# Substitutions in a minibinder against a zinc D-Ala-D-Ala carboxypeptidase

The target, a Bacillota zinc D-Ala-D-Ala carboxypeptidase or one domain of it: MLCVKLAKEGQKLSEHFQAKEFACSCCGMVLVHPELLRKLEALRNVVGAPVYITSGYRCPDHNRACGGVENSYHTFGMAADIYSDEKNVNELAEIAENVGFDGIGIYPGQGFVHVDVRGYQDRWEG

The starting binder, 82 residues long: PDPEAIFDFYVERFFDYLIEKLKLIREKGLDEFEFLKKVEEKLEEFEEEIKRATNEEEIRRAVRHFYRSMRALVKEILARAE

Computed backbone of the complex, before any changes:
Amino acid sequence: MLCVKLAKEGQKLSEHFQAKEFACSCCGMVLVHPELLRKLEALRNVVGAPVYITSGYRCPDHNRACGGVENSYHTFGMAADIYSDEKNVNELAEIAENVGFDGIGIYPGQGFVHVDVRGYQDRWEG
Amino acid sequence: PDPEAIFDFYVERFFDYLIEKLKLIREKGLDEFEFLKKVEEKLEEFEEEIKRATNEEEIRRAVRHFYRSMRALVKEILARAE
Repeated sequence: MLCVKLAKEGQKLSEHFQAKEFACSCCGMVLVHPELLRKLEALRNVVGAPVYITSGYRCPDHNRACGGVENSYHTFGMAADIYSDEKNVNELAEIAENVGFDGIGIYPGQGFVHVDVRGYQDRWEG
Repeated sequence: PDPEAIFDFYVERFFDYLIEKLKLIREKGLDEFEFLKKVEEKLEEFEEEIKRATNEEEIRRAVRHFYRSMRALVKEILARAE
């Protein structure tokens, strides 16, 4: 389900994810690509425990403030930075690979994995 | 067919168009938030039309209405750069 709106408490996008989890912390806007959401649900089912989103949609101003690259996939609702209490970043990235995420970046120092649906494979460590 | 599945099918096909236009609106310094809020309104209208549809013709009409309304919105917003 595509969501383009100000985040509202309790609005569900899917079985395990609510709109507010993807909201830009600066403006509260939510943009979530349907493929991103489907892949996150698939990953969540494999993990079998909560998957936390530290960053979902970023408006251009917030993206710049965070040091993000211009036109980051976060600014199009196509990316999420995630972590799990039950899986370390390497395990989580492996699951992300198996469910078919396109971009996968591991950030061990910050404790999260970037996943996205850019349409071609890209792998990195930050 | 499940109305949610029909809605998701067409919205997913629309998303590449949305991203292309969002990039253009951003390049021109136009109000991205206003655009996205209006896109939300159009998506809600489309979802309601799909939910109400009782046959294929009504589905096709809802789809045509959605695409036409989105193109009109984009044209209106981009006209502000001229």

The target site offers nonpolar side chains, including Leu2, Val4, Met29, Pro34, Pro60 and Phe76, alongside the more polar His33, Arg38, Tyr57 and Thr75. The binder faces it with helices 1 and 2. All structures and binding effects here are computed, so they are plausible estimates rather than measurements.

Each round alters the working design, the best one so far. Residues belong to the binder unless marked as the target's.

## Round 1: R26V+E40Y

Q: Arg26 in helix 1 contacts target Pro60 and Phe76 and hydrogen-bonds to target Asn71 and Thr75. Glu40 in helix 2 lies against target Val4 and Lys5. What do valine and tyrosine do?

A: Predicted affinity decreases sharply, and no reliable binding arrangement emerges. Lost hydrogen bonds, crowding by tyrosine or both may be responsible.

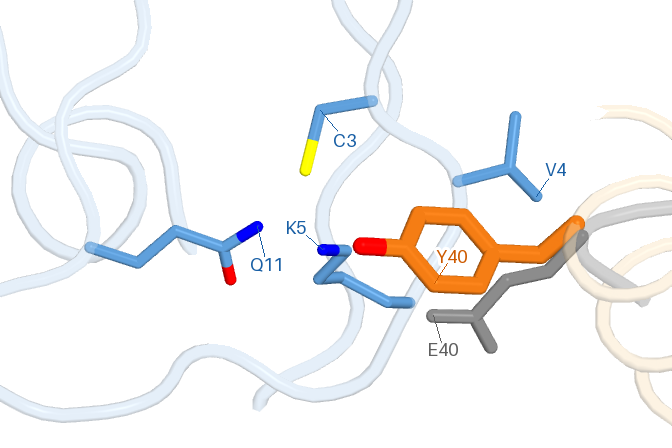
E40Y overlaid on the earlier pose, with the old side chain gray, the new one orange, and target Cys3, Val4, Lys5 and Gln11 blue. In every panel, a dashed line is a polar contact in that particular model; the description keeps to bonds found in a majority of the models.

## Round 2: R26L+F33M

Q: Arg26 hydrogen-bonds to target Asn71 and Thr75, while Phe33 in helix 2 touches target Cys27 and Cys59. How do leucine and methionine compare?

A: The modelled interface deteriorates greatly. Leu26 keeps only target Pro60, and Met33 meets target Cys27 and Met29. Leucine's inability to replace arginine's hydrogen bonds is a likely cause, though Met33 may contribute.

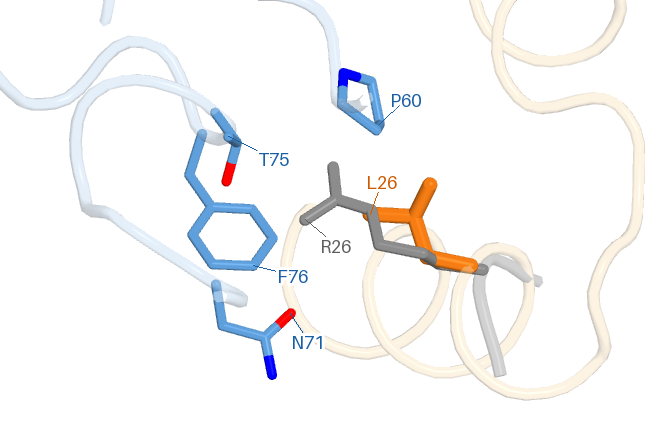
R26L with target Pro60, Asn71, Thr75 and Phe76.

## Round 3: L18V+D31S

Q: Leu18 in helix 1 grazes target Leu31, and the loop residue Asp31 has no lasting target contact. What if both shrink?

A: Predicted affinity is about unchanged, and the pair is not kept. Neither new residue holds onto the target, so there was probably little contact to lose.

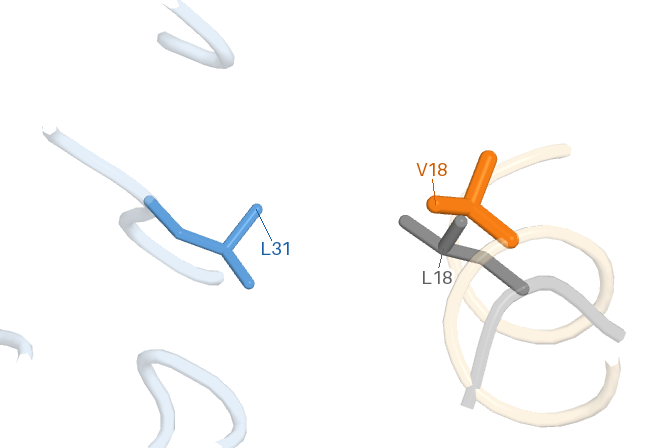
L18V with target Leu31.

## Round 4: F7A+E32L

Q: Phe7 in helix 1 makes no consistent target contact, and Glu32 in helix 2 rests on target Pro60. What follows from alanine and leucine?

A: The pair is expected to reduce affinity. Leu32 still meets target Pro60, while Phe33 loses target Cys59. These small shifts leave the cause unclear.

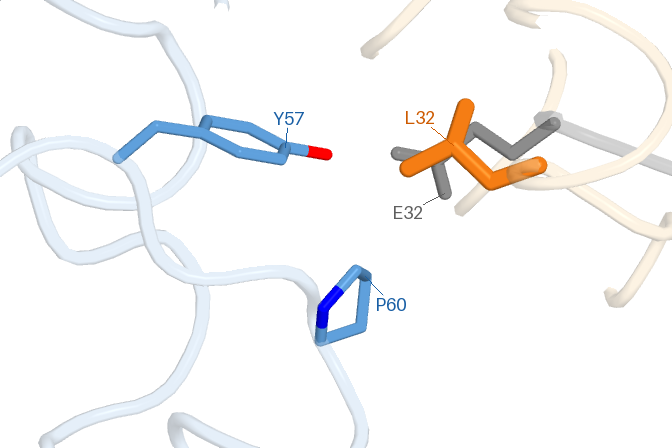
E32L with target Tyr57 and Pro60.

## Round 5: E32Q+E40W

Q: Glu32 touches target Pro60, and Glu40 touches target Val4 and Lys5. What happens with glutamine and tryptophan?

A: They are predicted to destabilize the complex severely, leaving the binder's placement uncertain. Tryptophan may be too bulky beside the target strand, but its effect is not isolated.

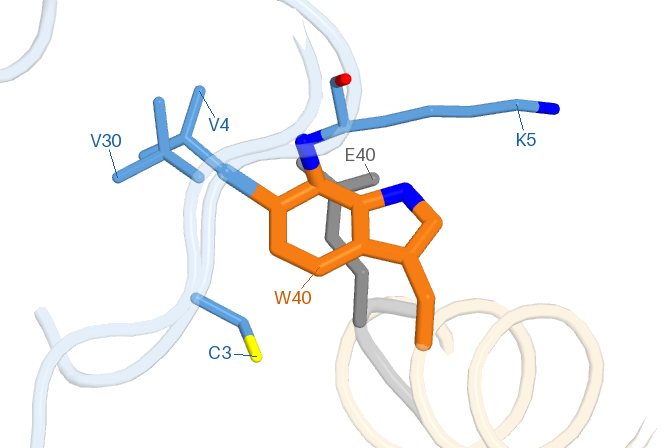
E40W with target Cys3, Val4, Lys5 and Val30.

## Round 6: E32K

Q: What does reversing the charge of Glu32, beside target Pro60, do by itself?

A: Predicted affinity decreases steeply, with no dependable docking. A long, positive side chain seems unsuitable here, although the proline contact does not explain why.

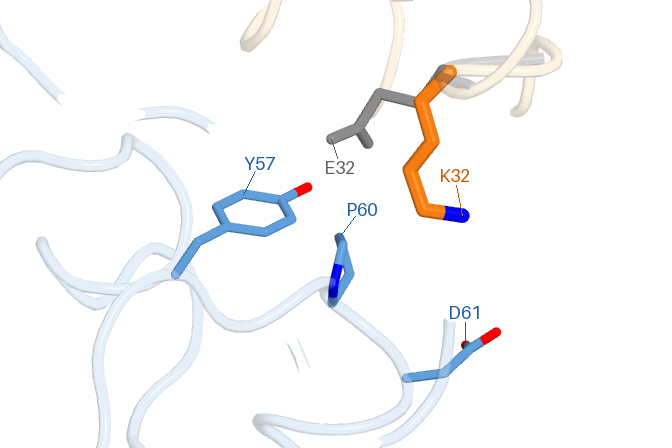
E32K with target Tyr57, Pro60 and Asp61.

## Round 7: F15H

Q: Phe15 in helix 1 sits against target Leu2, Leu31, His33 and Pro34. How does histidine fare?

A: The modelled interface deteriorates. His15 retains target His33 and Pro34 but loses both leucines. A polar ring may be costly to bury in this largely nonpolar patch.

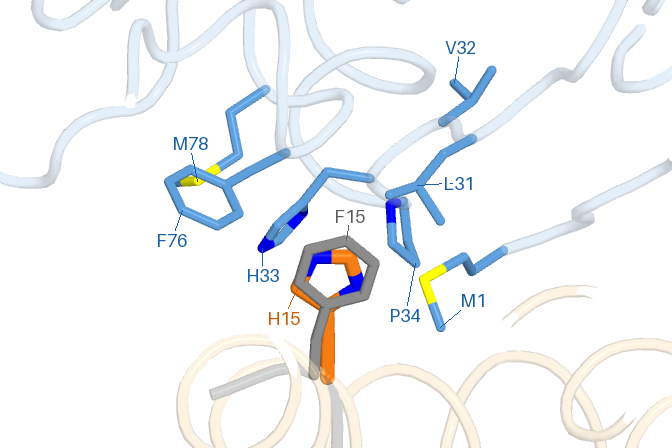
F15H with target Leu31, Val32, His33, Pro34 and Phe76.

## Round 8: V11T+E47I

Q: Val11 in helix 1 brushes target Leu2, and Glu47 in helix 2 has no regular target partner. What do threonine and isoleucine bring?

A: Predicted affinity increases, and both join the working design. Neither contacts the target consistently, but Phe7 gains target Leu2, and Phe33 trades target Cys59 for Leu6 and Met29. Glu12 loses its salt bridge to target Arg38. The benefit may be indirect, through how the helices settle.

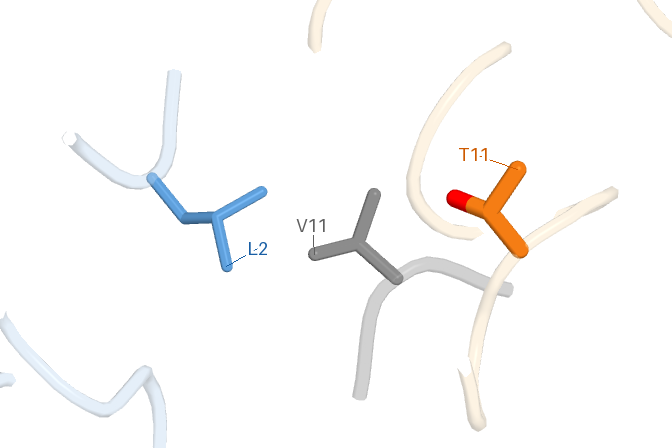
V11T with target Leu2.

## Round 9: F15R+K23I

Q: Phe15 now covers target Leu2 and Leu31 through Pro34, while Lys23 in helix 1 leans on target Phe76. What about arginine and isoleucine?

A: A large reduction in affinity is expected, and the binder cannot be placed reliably. Burying arginine's charge is a plausible cause, though Ile23 could also matter.

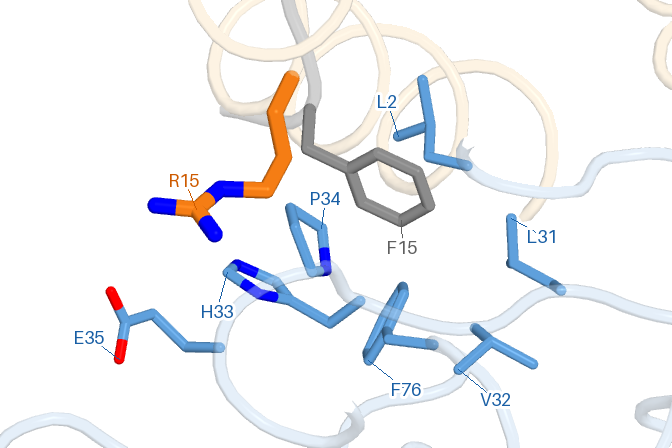
F15R overlaid on the earlier pose, with target Leu2, Leu31, His33 and Pro34.

## Round 10: E40A

Q: Glu40 touches target Val4 and Lys5 and now hydrogen-bonds to the backbone of target Leu6. What does trimming it to alanine do?

A: The substitution is predicted to stabilize the complex and is carried forward. Ala40 touches only target Val4, while Phe15 loses target Leu2 and Lys37 eases off target Leu6 and Met29. A small, helix-favoring residue may fit against the strand without the cost of stripping water from a charge.

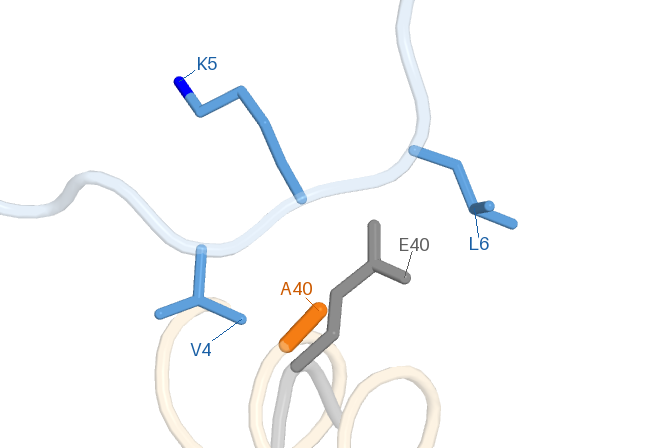
E40A with target Val4, Lys5 and Leu6.

## Round 11: F15A+E32S

Q: Phe15 spans target Leu31 through Pro34, and Glu32 meets target Pro60. What if they become alanine and serine?

A: The modelled interface improves, so both enter the working design. Ala15 keeps target His33 and Pro34, and Ser32 only skims target Pro60. Asp8, Thr11 and Glu12 gain target Met1, Leu2 and Pro34, respectively. Arg26 loses target Phe76 and hydrogen bonds to target Asn71 and Thr75, though it still bonds to the latter's backbone. Helix 1 may settle closer without the ring, but neither substitution can be credited alone.

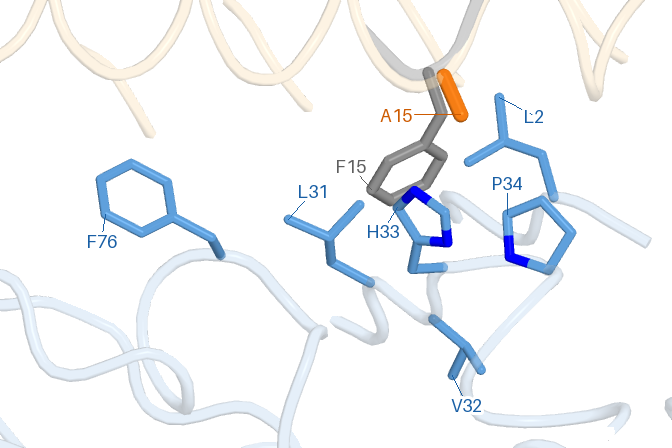
F15A with target Leu2, Leu31, Val32, His33 and Pro34.

## Round 12: E12D

Q: Glu12 in helix 1 touches target Pro34 and again forms a salt bridge with target Arg38. What does a shorter acid do?

A: Predicted affinity holds steady, and Glu12 stays. Aspartate preserves both interactions, suggesting that length matters little here.

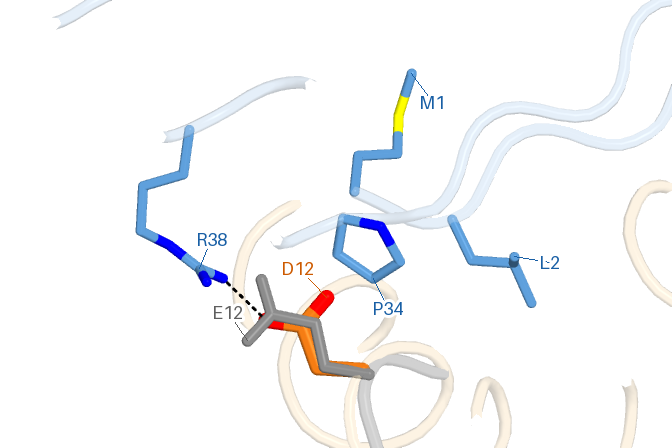
E12D with target Met1, Leu2, Pro34 and Arg38.

## Round 13: D16S+V39W

Q: Asp16 in helix 1 hydrogen-bonds to target His33, and Val39 in helix 2 contacts target Val4. How do serine and tryptophan fare?

A: The pair is predicted to destabilize the complex. Ser16 loses the bond, Trp39 merely grazes target Leu2, and Phe14 and Leu18 lose that leucine. Either the missing bond or the added bulk could account for it.

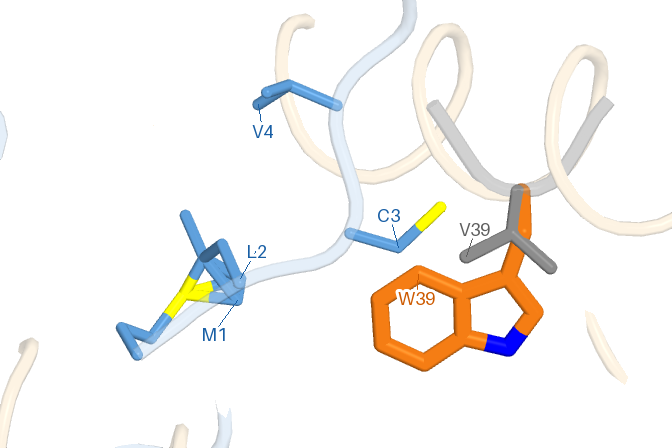
V39W with target Met1, Leu2, Cys3 and Val4.

## Round 14: E12I

Q: Glu12 pairs with target Arg38 and rests on target Pro34. What if it becomes nonpolar isoleucine?

A: Expected affinity stays about level, and the working design is unchanged. Ile12 keeps the proline contact without the salt bridge, so that charge pair appears dispensable.

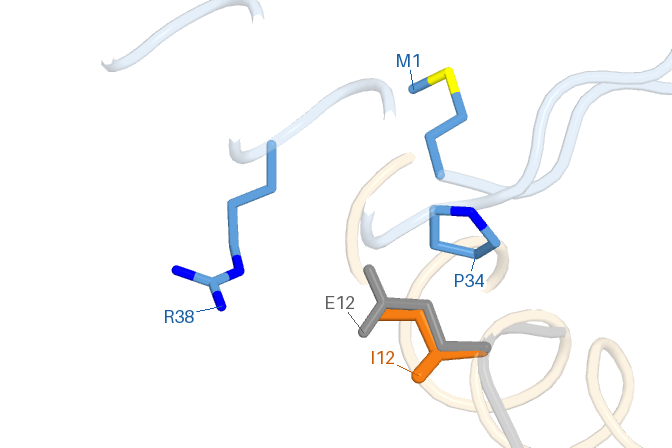
E12I with target Met1, Pro34 and Arg38.

## Round 15: D8F+E12I

Q: Asp8 in helix 1 touches target Met1, and Glu12 touches target Pro34 and Arg38. What if both acids turn hydrophobic?

A: Predicted affinity decreases drastically, and no trustworthy pose results. Since E12I alone is neutral, the inference points to Phe8, by itself or combined with Ile12.

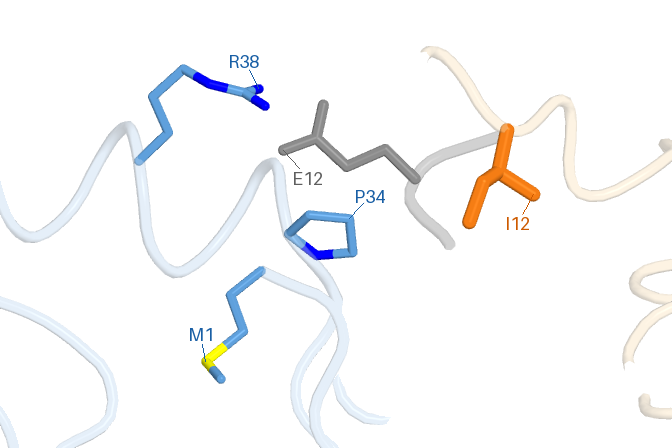
E12I in the double variant, overlaid on the earlier pose, with target Met1, Pro34 and Arg38.

## Round 16: A15G+K37L

Q: Ala15 sits on target His33 and Pro34, while Lys37 in helix 2 just reaches target Met29. What do glycine and leucine do?

A: The modelled interface deteriorates. Leu37 gains packing against target Leu6 and Met29, but Gly15 only brushes target Leu2 and His33. Glycine removes a contacting methyl group and may also loosen the helix.

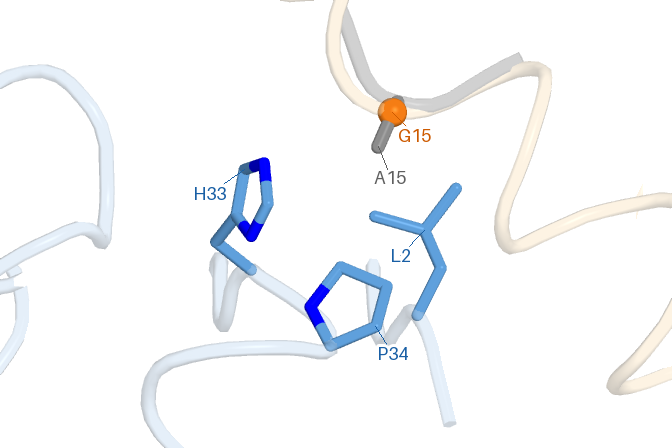
A15G with target Leu2, His33 and Pro34.

## Round 17: L36I

Q: Leu36 in helix 2 lies against target Val4 and Met29. How does its isomer compare?

A: Isoleucine is expected to reduce affinity greatly. It makes only glancing contact with target Val4, Met29 and Leu31. Phe14 loses target Leu2, Phe33 loses target Leu6, and Arg26 shifts a hydrogen bond from target Tyr57 to Thr75. Branching nearer the backbone probably disturbs the seating of both helices.

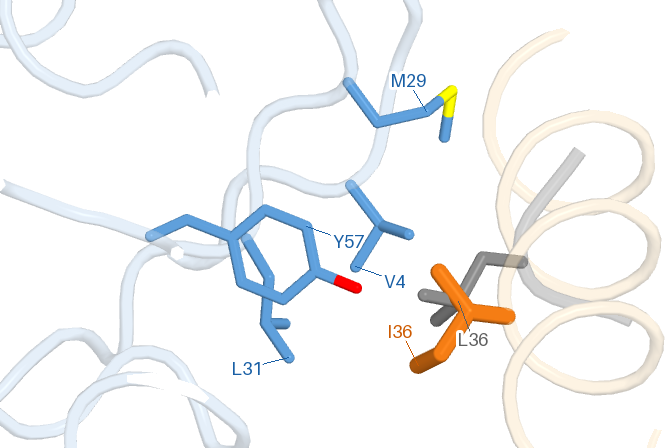
L36I with target Val4, Met29, Leu31 and Tyr57.

## Round 18: F14K

Q: Phe14 in helix 1 contacts target Leu2. What happens with lysine?

A: It is predicted to destabilize the complex strongly, and no clear binding mode remains. A charged side chain presumably cannot replace the ring's hydrophobic packing, whether against the target or within the binder.

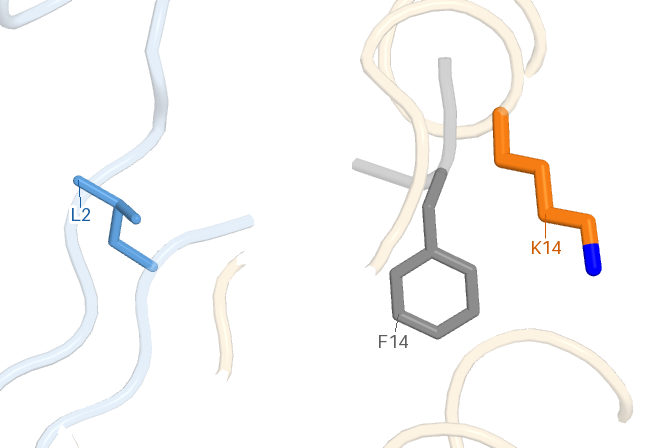
F14K with target Leu2.

## Round 19: K37L

Q: Lys37 lightly touches target Met29. What does leucine do alone?

A: Predicted affinity is essentially unchanged, so Lys37 stays. Leu37 again meets target Leu6 and Met29, showing that added contact need not help. This also implicates glycine in the predicted loss in round 16.

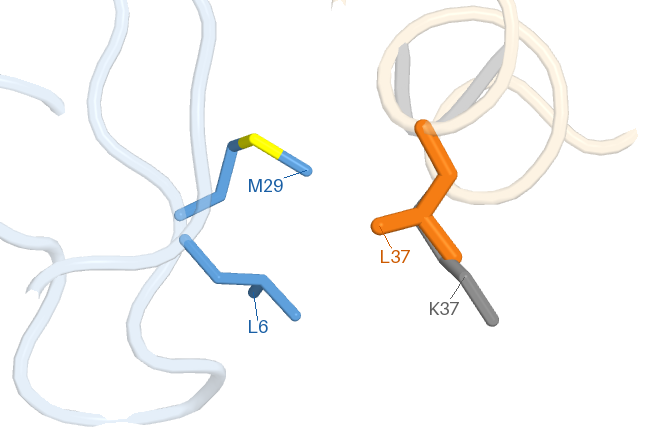
K37L with target Leu6 and Met29.

## V11T+F15A+E32S+E40A+E47I

The best design overall comes from round 11: PDPEAIFDFYTERFADYLIEKLKLIREKGLDSFEFLKKVAEKLEEFIEEIKRATNEEEIRRAVRHFYRSMRALVKEILARAE

Its predicted affinity is far above that of the starting binder, and its interface is modelled with confidence.

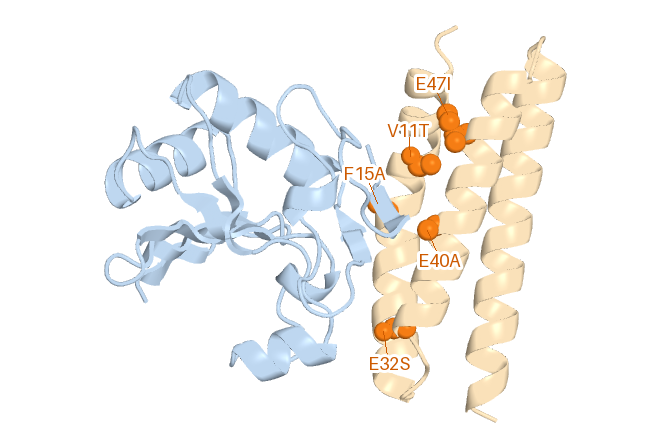
The final complex, with the target pale blue, the binder pale orange and side chains that differ from the start as orange spheres.

## What this target wants from a binder

The predictions favor a closely fitted, mostly nonpolar face. On helix 1, Phe14 and Leu18 cover target Leu2, while Ile19, Leu22 and Lys23 gather around target Phe76. On helix 2, Phe33 meets target Leu6, Cys27 and Met29, and Leu36, Val39, Ala40 and Leu43 surround target Val4. Single substitutions give the clearest support for phenylalanine at 14, leucine at 36 and alanine at 40.

Small side chains at 15 and 32 are favored as a pair, as are Thr11 and Ile47. The hydrogen bonds from Arg26 to target Tyr57 and Thr75, and from Asp16 to target His33, look worth keeping, although that evidence comes from paired substitutions. Positions 12 and 37 tolerate some variation.

The predictions argue against lysine at 14 or 32, histidine or glycine at 15, and isoleucine at 36. Less directly, they also disfavor arginine at 15, aliphatic residues at 26, and large aromatic rings at 8, 39 or 40.